Changing a Minibinder Against Pseudomonas putida RNA Pyrophosphohydrolase

The target was RNA pyrophosphohydrolase from Pseudomonas putida.

Target sequence: MIDPDGFRPNVGIILTNDAGQVLWARRINQDAWQFPQGGINPDETPEDALYRELNEEVGLERDDVEILACTRGWLRYRLPQRLVRTHSQPLCIGQKQKWFLLRLVSNEQRVRMDLTGKPEFDGWRWVSYWYPLGQVVTFKREVYRRALKELAPRLLTRD

Starting binder sequence: NEIEEFLRRFFLVLREYFDMFFDAMKRVDDDDTERARRILRRFLRMLSDAIRQFEEEFRRLFR

Predicted complex (target, then binder):
Amino acid sequence: MIDPDGFRPNVGIILTNDAGQVLWARRINQDAWQFPQGGINPDETPEDALYRELNEEVGLERDDVEILACTRGWLRYRLPQRLVRTHSQPLCIGQKQKWFLLRLVSNEQRVRMDLTGKPEFDGWRWVSYWYPLGQVVTFKREVYRRALKELAPRLLTRD
Amino acid sequence: NEIEEFLRRFFLVLREYFDMFFDAMKRVDDDDTERARRILRRFLRMLSDAIRQFEEEFRRLFR
Repeated sequence: MIDPDGFRPNVGIILTNDAGQVLWARRINQDAWQFPQGGINPDETPEDALYRELNEEVGLERDDVEILACTRGWLRYRLPQRLVRTHSQPLCIGQKQKWFLLRLVSNEQRVRMDLTGKPEFDGWRWVSYWYPLGQVVTFKREVYRRALKELAPRLLTRD
Repeated sequence: NEIEEFLRRFFLVLREYFDMFFDAMKRVDDDDTERARRILRRFLRMLSDAIRQFEEEFRRLFR
């Protein structure tokens, strides 16, 4: 469901372990890494979409994670022009995202990216919290910076 | 070149860690020493992990 300004609603997933590292995933058949993310369906809340995407892309269930925080507003990025499908109606020019900081409470061997018939990712690893900012594709970098910055206090100041 | 790009990414990440730490310390009362110590310990652990990760990347890229 694309909004009147041309942005598709989406959730992003920052899954942490007890060391404060984050799950970083490699797109299938590409040397391109990102946080898991996915669209919000019309009948879903952002949290509904979070759990659905968590299961579809990372193979985890609700009981495998604890939500530590969510960004308060929408963080927007525009697609580069080469990725905009100009003949689609309604026109999608970018995405608007809510980001969730999760703590993995189950064994990391439960992470599975091969459970669907159309997997998004073919590998993953733990990386330091800010490492993704230097690696992510340029057009997502500012959204990553804002999400990581807003969510960071929950990792450092939590009791 | 490749070394400059690596260092640019490294310093970008380091800047964010230091900003994160100082932002967190702004919220700590001057007399809450236990909380300040906890935040510093977590920061040092996270920073140490980040440096180790970049060192590993350096060896992979420039071996």

All structures and binding outcomes here are computed predictions, not laboratory measurements.

1. The first mutant was R27P+R38Q. Binder R27 had grazed the target's P153, and R38 had formed a salt bridge with its D159. The pair was expected to make little difference to binding, so the starting design remained the parent sequence. Neither new residue held a steady contact, while binder R35 reached target T157. The bridge from R38 appeared dispensable.

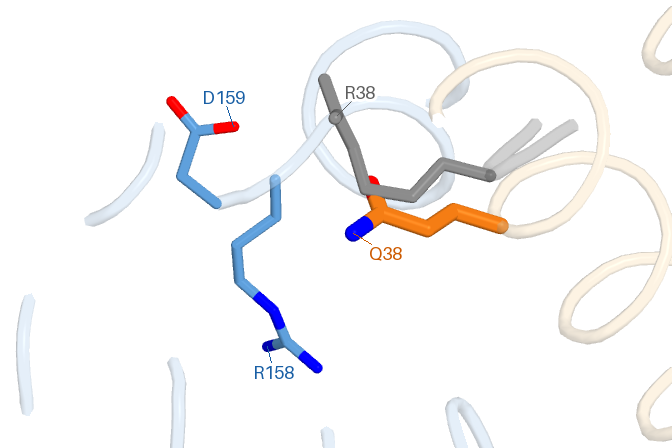
R38Q near target R158 and D159, with the old side chain in gray, the new one in orange and target residues in blue. The close-ups each come from a single predicted structure, whose polar contacts are dashed; only those that persist from model to model count as bonds in the text.

2. In V13I+Y17Q+F43L, binder V13 had rested on target W130, and F43 had brushed target L156. Y17 had lain against W130 and hydrogen-bonded to the backbone of target Y129 and W130. This combination was expected to hurt and was dropped. I13 added target Y131 and L43 settled against L156, but Q17 lost the backbone bonds. Either that loss or crowding at position 13 could have been responsible.

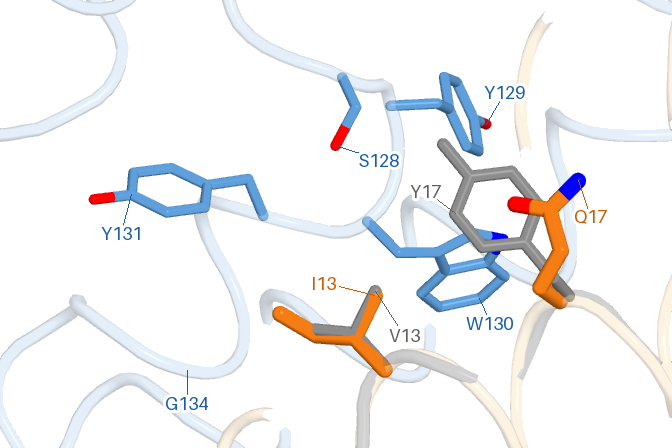
V13I and Y17Q beside target Y129, W130 and Y131.

3. E16Q+R38N removed two charges from the binder. E16 had leaned on target W130 and L133, and R38 had paired with target D159. Predicted binding stayed about level, and the parent sequence stood. Q16 kept both neighbors, suggesting that they needed the body of the side chain more than its charge. N38 gave up the salt bridge, again without evident cost.

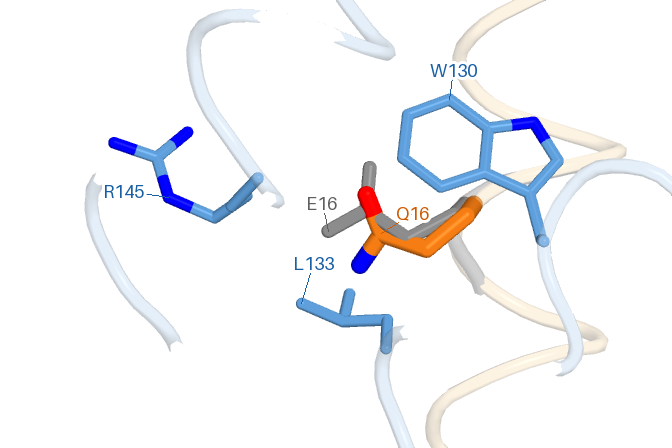
E16Q with target W130, L133 and R145.

4. R38Q+Q53L+F54W altered the D159 partner and two residues along the binder's second helix. Q53 had touched target V127 and Y131 and hydrogen-bonded to S128, while F54 had lain against Y131. The mutant was expected neither to help nor to hurt, and was not kept. Q38 only skimmed target R158. L53 retained its neighbors without hydrogen bonds, W54 extended to target G134, and binder E57 lost its bond to Y131. Added nonpolar contact may have offset the polar losses.

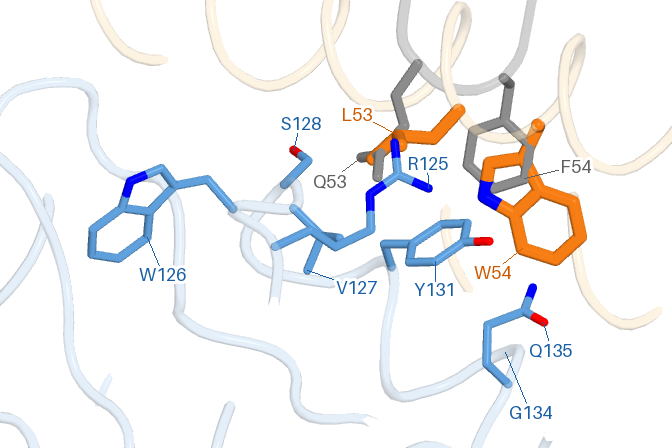
Q53L and F54W beside target V127, S128, Y131 and G134.

5. Next came A50Q+Q53M. Binder A50 had only just reached target S128, to which Q53 was hydrogen-bonded. No appreciable shift in binding was predicted, leaving the parent sequence in place. Q50 bonded to the backbone of target Y131, and M53 lay across V127, S128 and Y131. However, binder F54 and E57 lost their hold on Y131, so the gains and losses probably cancelled.

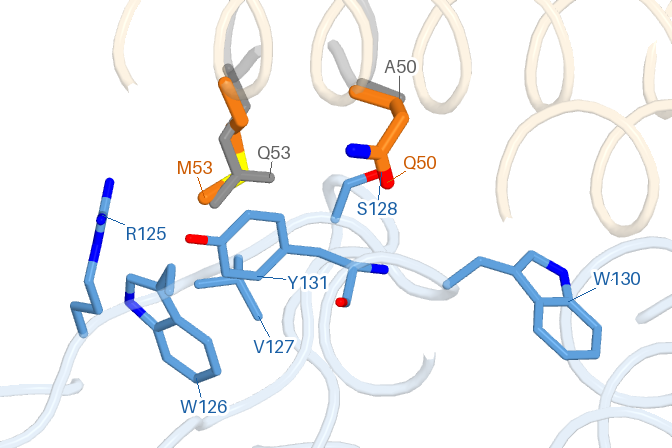
Q53M and A50Q near target V127, S128 and Y131.

6. Y17R+F21E put charges in place of two aromatic residues in the binder's first helix. Y17 had engaged target Y129 and W130, whereas F21 had made glancing contact with target L156. The changes were expected to hurt severely and were discarded. The binder could not be placed reliably on the target, so no new contacts could be read. Charges may have been poorly tolerated near this hydrophobic surface, or F21 may have supported the binder's own fold.

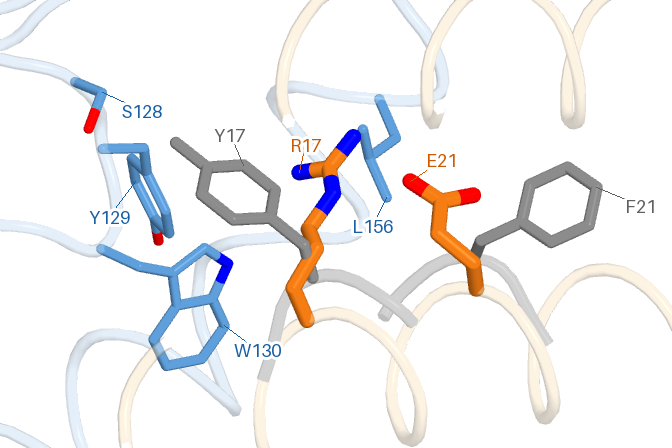
Y17R and F21E with target Y129, W130 and L156.

7. D19E+M46Q changed one residue in each helix. Binder D19 had scarcely reached target K149, and M46 had rested against target Y129. This mutant was expected to help, and it became the parent sequence. The longer E19 formed a salt bridge with K149. Q46 hydrogen-bonded to the target's S128 and to the backbone of its A19, G20 and Y129. An amide can both donate and accept hydrogen bonds, which plausibly suited this exposed backbone, although either change could have supplied the gain.

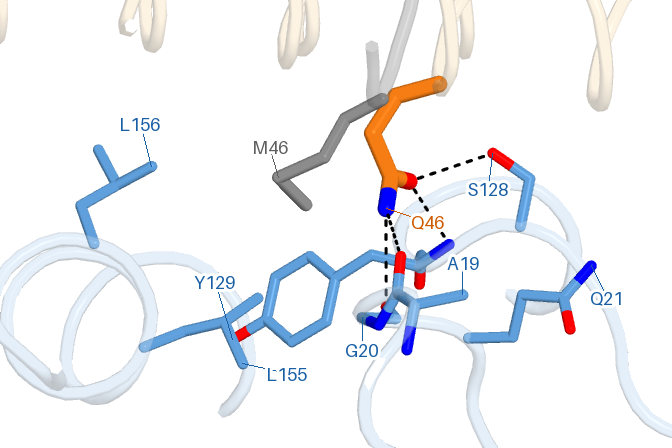
M46Q among target A19, G20, S128 and Y129.

8. In E16K+Q46E, binder E16 had contacted target W130 and L133, and Q46 had held the newly formed hydrogen bonds. The prediction was that the pair would hurt greatly, and it was rejected. K16 brought a positive charge close to target R145, and the bridge from binder E19 to K149 disappeared. E46 kept only a bond from its own backbone to target S128. Both repulsion and the loss of the amide's donor group were likely contributors.

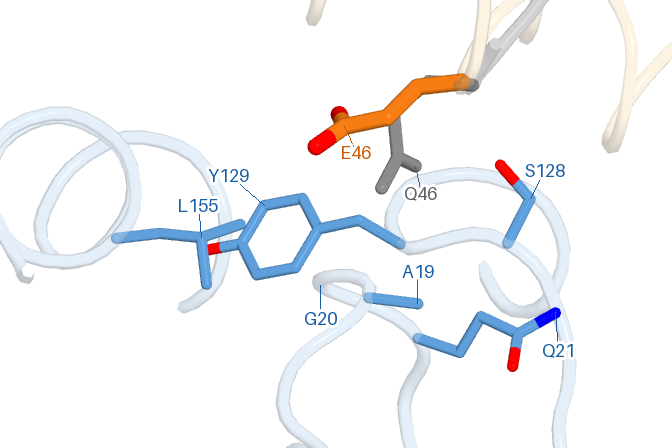
Q46E with target A19, G20, S128 and Y129.

9. A50T+Q53N concerned the binder residues around target S128. A50 had grazed it, while Q53 had bonded to its backbone and touched V127 and Y131. Together the changes were expected to help, and both entered the parent sequence. T50 hydrogen-bonded to S128, and N53 added a bond to it while preserving the glutamine's contacts. Binder Q46 let go of S128 as D49 moved against it. Short polar side chains seemed to fit well around this serine.

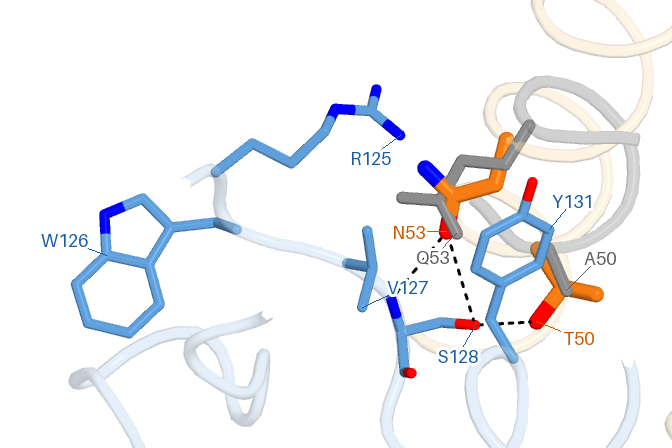
Q53N and A50T around target V127, S128 and Y131.

10. R45D+N53S+E57D shortened three binder side chains. R45 had brushed the target's A19, N53 had engaged V127, S128 and Y131, and E57 had bonded to Y131 and Q135. Expected to hurt binding, the mutant was set aside. D45 made no lasting contact, S53 and D57 retained only Y131, and binder E56 lost a salt bridge to target R125. The shorter residues probably could not span this part of the site.

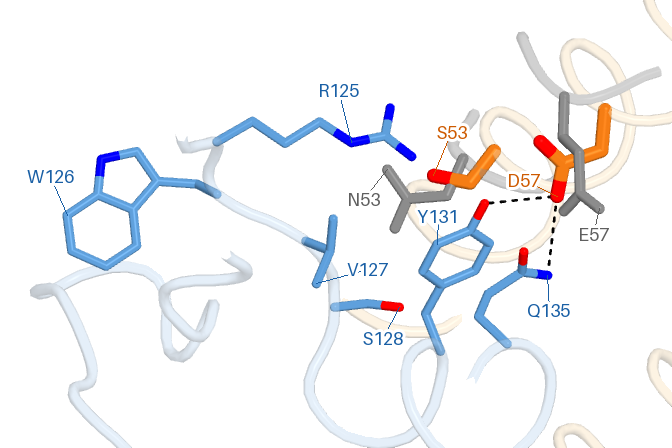
N53S and E57D near target V127, S128, Y131 and Q135.

11. In L12I+E19Y, binder L12 had sat against target L133, and E19 had paired with target K149. The expected effect was negligible, so the parent sequence was retained. I12 preserved the hydrophobic contact, while Y19 found no stable partner. The salt bridge therefore seemed not to be essential.

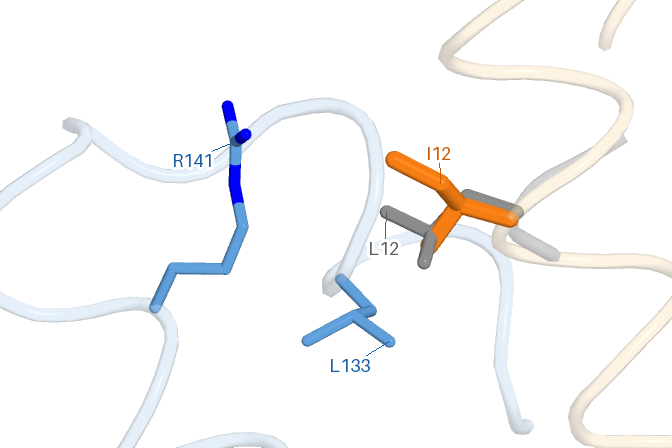
L12I beside target L133 and R141.

12. V13Y+E19W+R45Y introduced three aromatic residues. Binder V13 had touched target W130 and Y131, E19 had bridged to K149, and R45 had skimmed the target's A19. The combination was expected to hurt badly and was abandoned. Yet Y13 bonded to the backbone of target Y131 and G134, W19 lay against K149 and P153, and Y45 met A19. These gains did not explain the result. Binder R9 lost its bond to G134 and E16 left L133, hinting that the added bulk displaced the first helix.

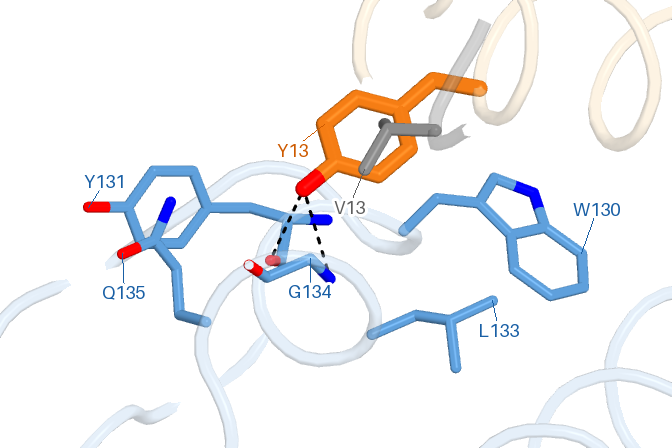
V13Y with target W130, Y131, L133 and G134.

13. V13L+E19L placed leucine at two of the same binder positions, replacing the valine against target W130 and Y131 and the glutamate paired with K149. This too was expected to hurt markedly, and the parent sequence stayed. L13 reached target L133, but binder L12 and E16 lost it, and R9 lost its bond to G134. L19 had no steady partner. Since mutant 11 had tolerated losing the salt bridge, crowding at position 13 was the likelier cause.

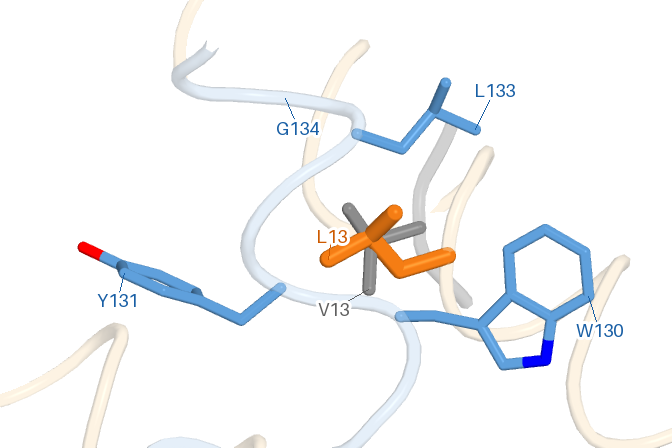
V13L against target W130, Y131 and L133.

14. In E5D+E16V+Y17A, binder E5 had made no regular target contact, and E16 had touched target W130, L133 and R145. Y17 had lain on W130 and hydrogen-bonded to S128 and the backbone of Y129 and W130. The set was expected to help and became the new parent sequence. D5 remained unengaged, V16 contacted W130, L133 and K149, and A17 kept only W130. Binder V13 gained L133, and R9 bonded to target Q135. Small nonpolar residues may have seated the helix better, though no change was isolated. The tyrosine's bonds were evidently dispensable in this setting.

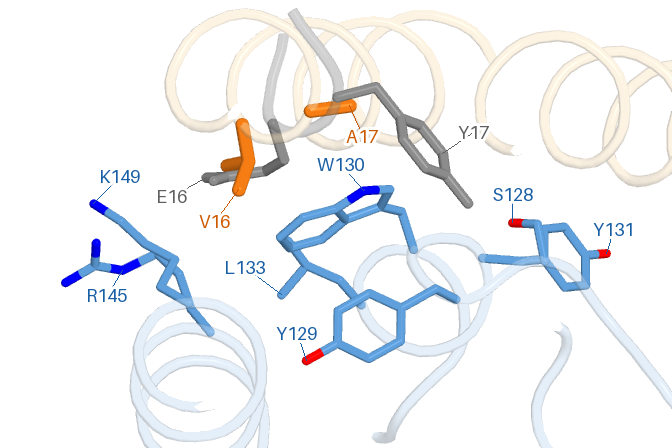
E16V and Y17A around target W130, L133, R145 and K149.

15. A17S+D49F+F54H changed binder residues that had rested on target W130, S128 and Y131, respectively. Binding was expected to remain much the same, and the changes were not adopted. S17 and H54 kept their partners, while F49 spread onto the target's A19 and Q21. That extra contact may have been offset as binder V13 lost L133 and R9 lost Q135.

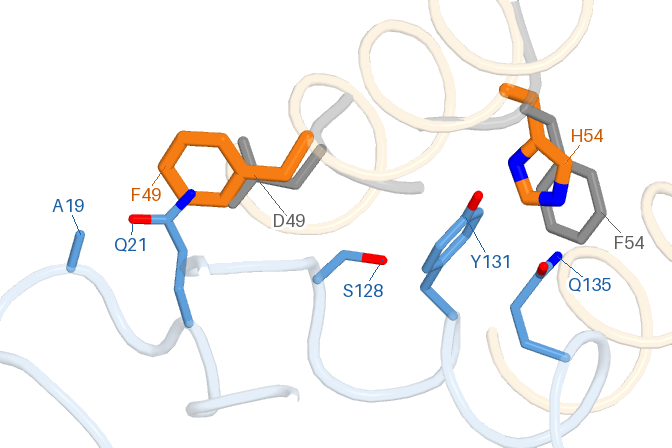
D49F and F54H near target A19, Q21, S128 and Y131.

16. In M20A+E57P, binder M20 had contacted target W130, K149 and P153, and E57 had bonded to target Y131. The pair came out roughly neutral for predicted binding, so the parent sequence held. A20 kept only W130, and P57 touched Y131 without a hydrogen bond. Neither the methionine's reach nor that bond appeared critical.

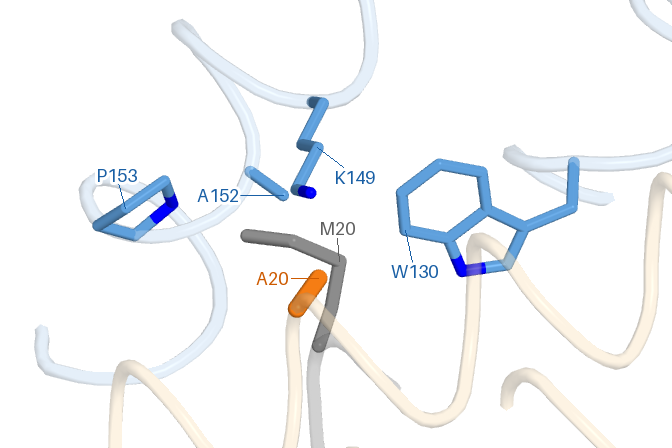
M20A with target W130, K149 and P153.

17. R42T+N53M replaced two binder residues that bonded to target backbone, R42 at L156 and R158, and N53 at S128. The mutant was expected to hurt and was not carried forward. T42 touched only L156, and M53 lay on V127, S128 and Y131, neither making a hydrogen bond. Methionine at 53 had been tolerated in mutant 5, which cast suspicion on R42T, although N53 may have offered more to lose than the earlier glutamine.

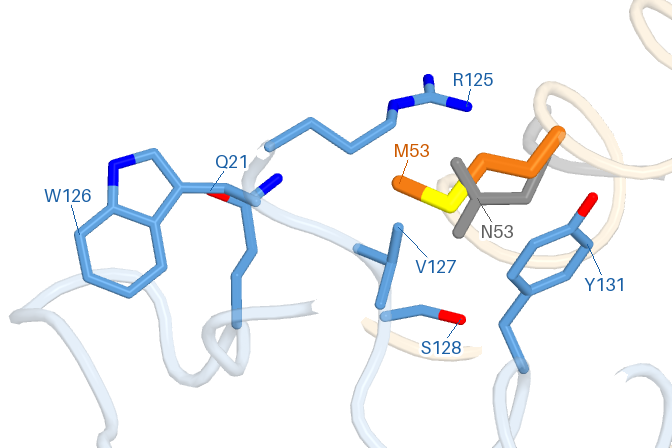
N53M beside target V127, S128 and Y131.

18. In F21D+R45F+T50V, binder F21 and R45 had lightly touched the target's L156 and A19, respectively, while T50 had bonded to its S128. These changes were expected to hurt substantially and were rejected. D21 still grazed L156, F45 had no steady contact, and V50 lacked the hydroxyl needed to bond to S128. Binder E19 and R35 also lost their salt bridges. As in mutant 6, an acid at position 21 may have unsettled the binder's fold, but the three effects could not be separated.

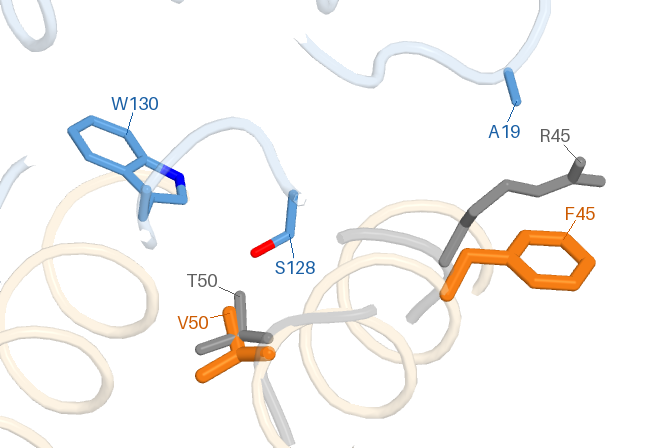
T50V and R45F near target A19, S128 and W130.

The best design was mutant 14, which carried E5D+E16V+Y17A+D19E+M46Q+A50T+Q53N. Its complex was modelled with confidence, and it was predicted to bind far better than the starting design.

Final binder sequence: NEIEDFLRRFFLVLRVAFEMFFDAMKRVDDDDTERARRILRRFLRQLSDTIRNFEEEFRRLFR

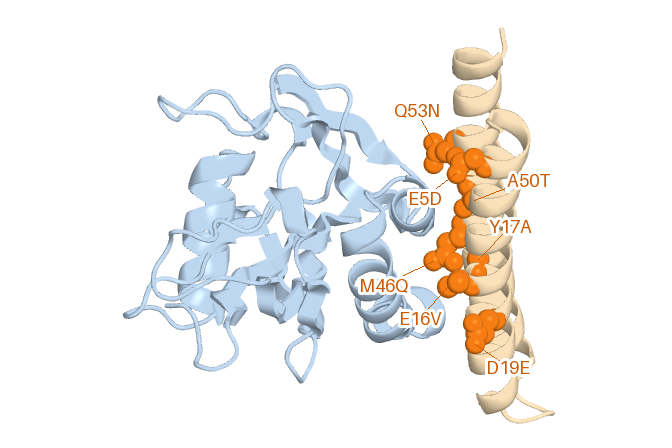
The final complex, with the target in pale blue, the binder in pale orange and the side chains that differ from the start as orange spheres.

Against target W130 and L133, the predictions favored compact nonpolar residues on the binder's first helix: V13, V16 and A17, flanked by L12 and M20. On the second helix they favored neutral polar side chains, with Q46 bonding to target W130 in the final model and T50 and N53 bonding to S128. F54 and E57 met target Y131 but tolerated substitution. Arginines supported both ends of the site, R9 at the backbone of target G134 and R42 at that of L156 and R158. The salt bridges from binder E19 and R38 seemed optional.

The predictions disfavored mutants with anything larger than valine at binder position 13, a positive charge at 16 or 17, an acid at 21 or 46, or serine at 53. Every mutant that replaced R45 also fared worse, despite its slight contact. Because these changes all came in combination, each warning is an inference. Overall, the models favored a snug fit around W130 and well-placed hydrogen bonds around S128 over added bulk.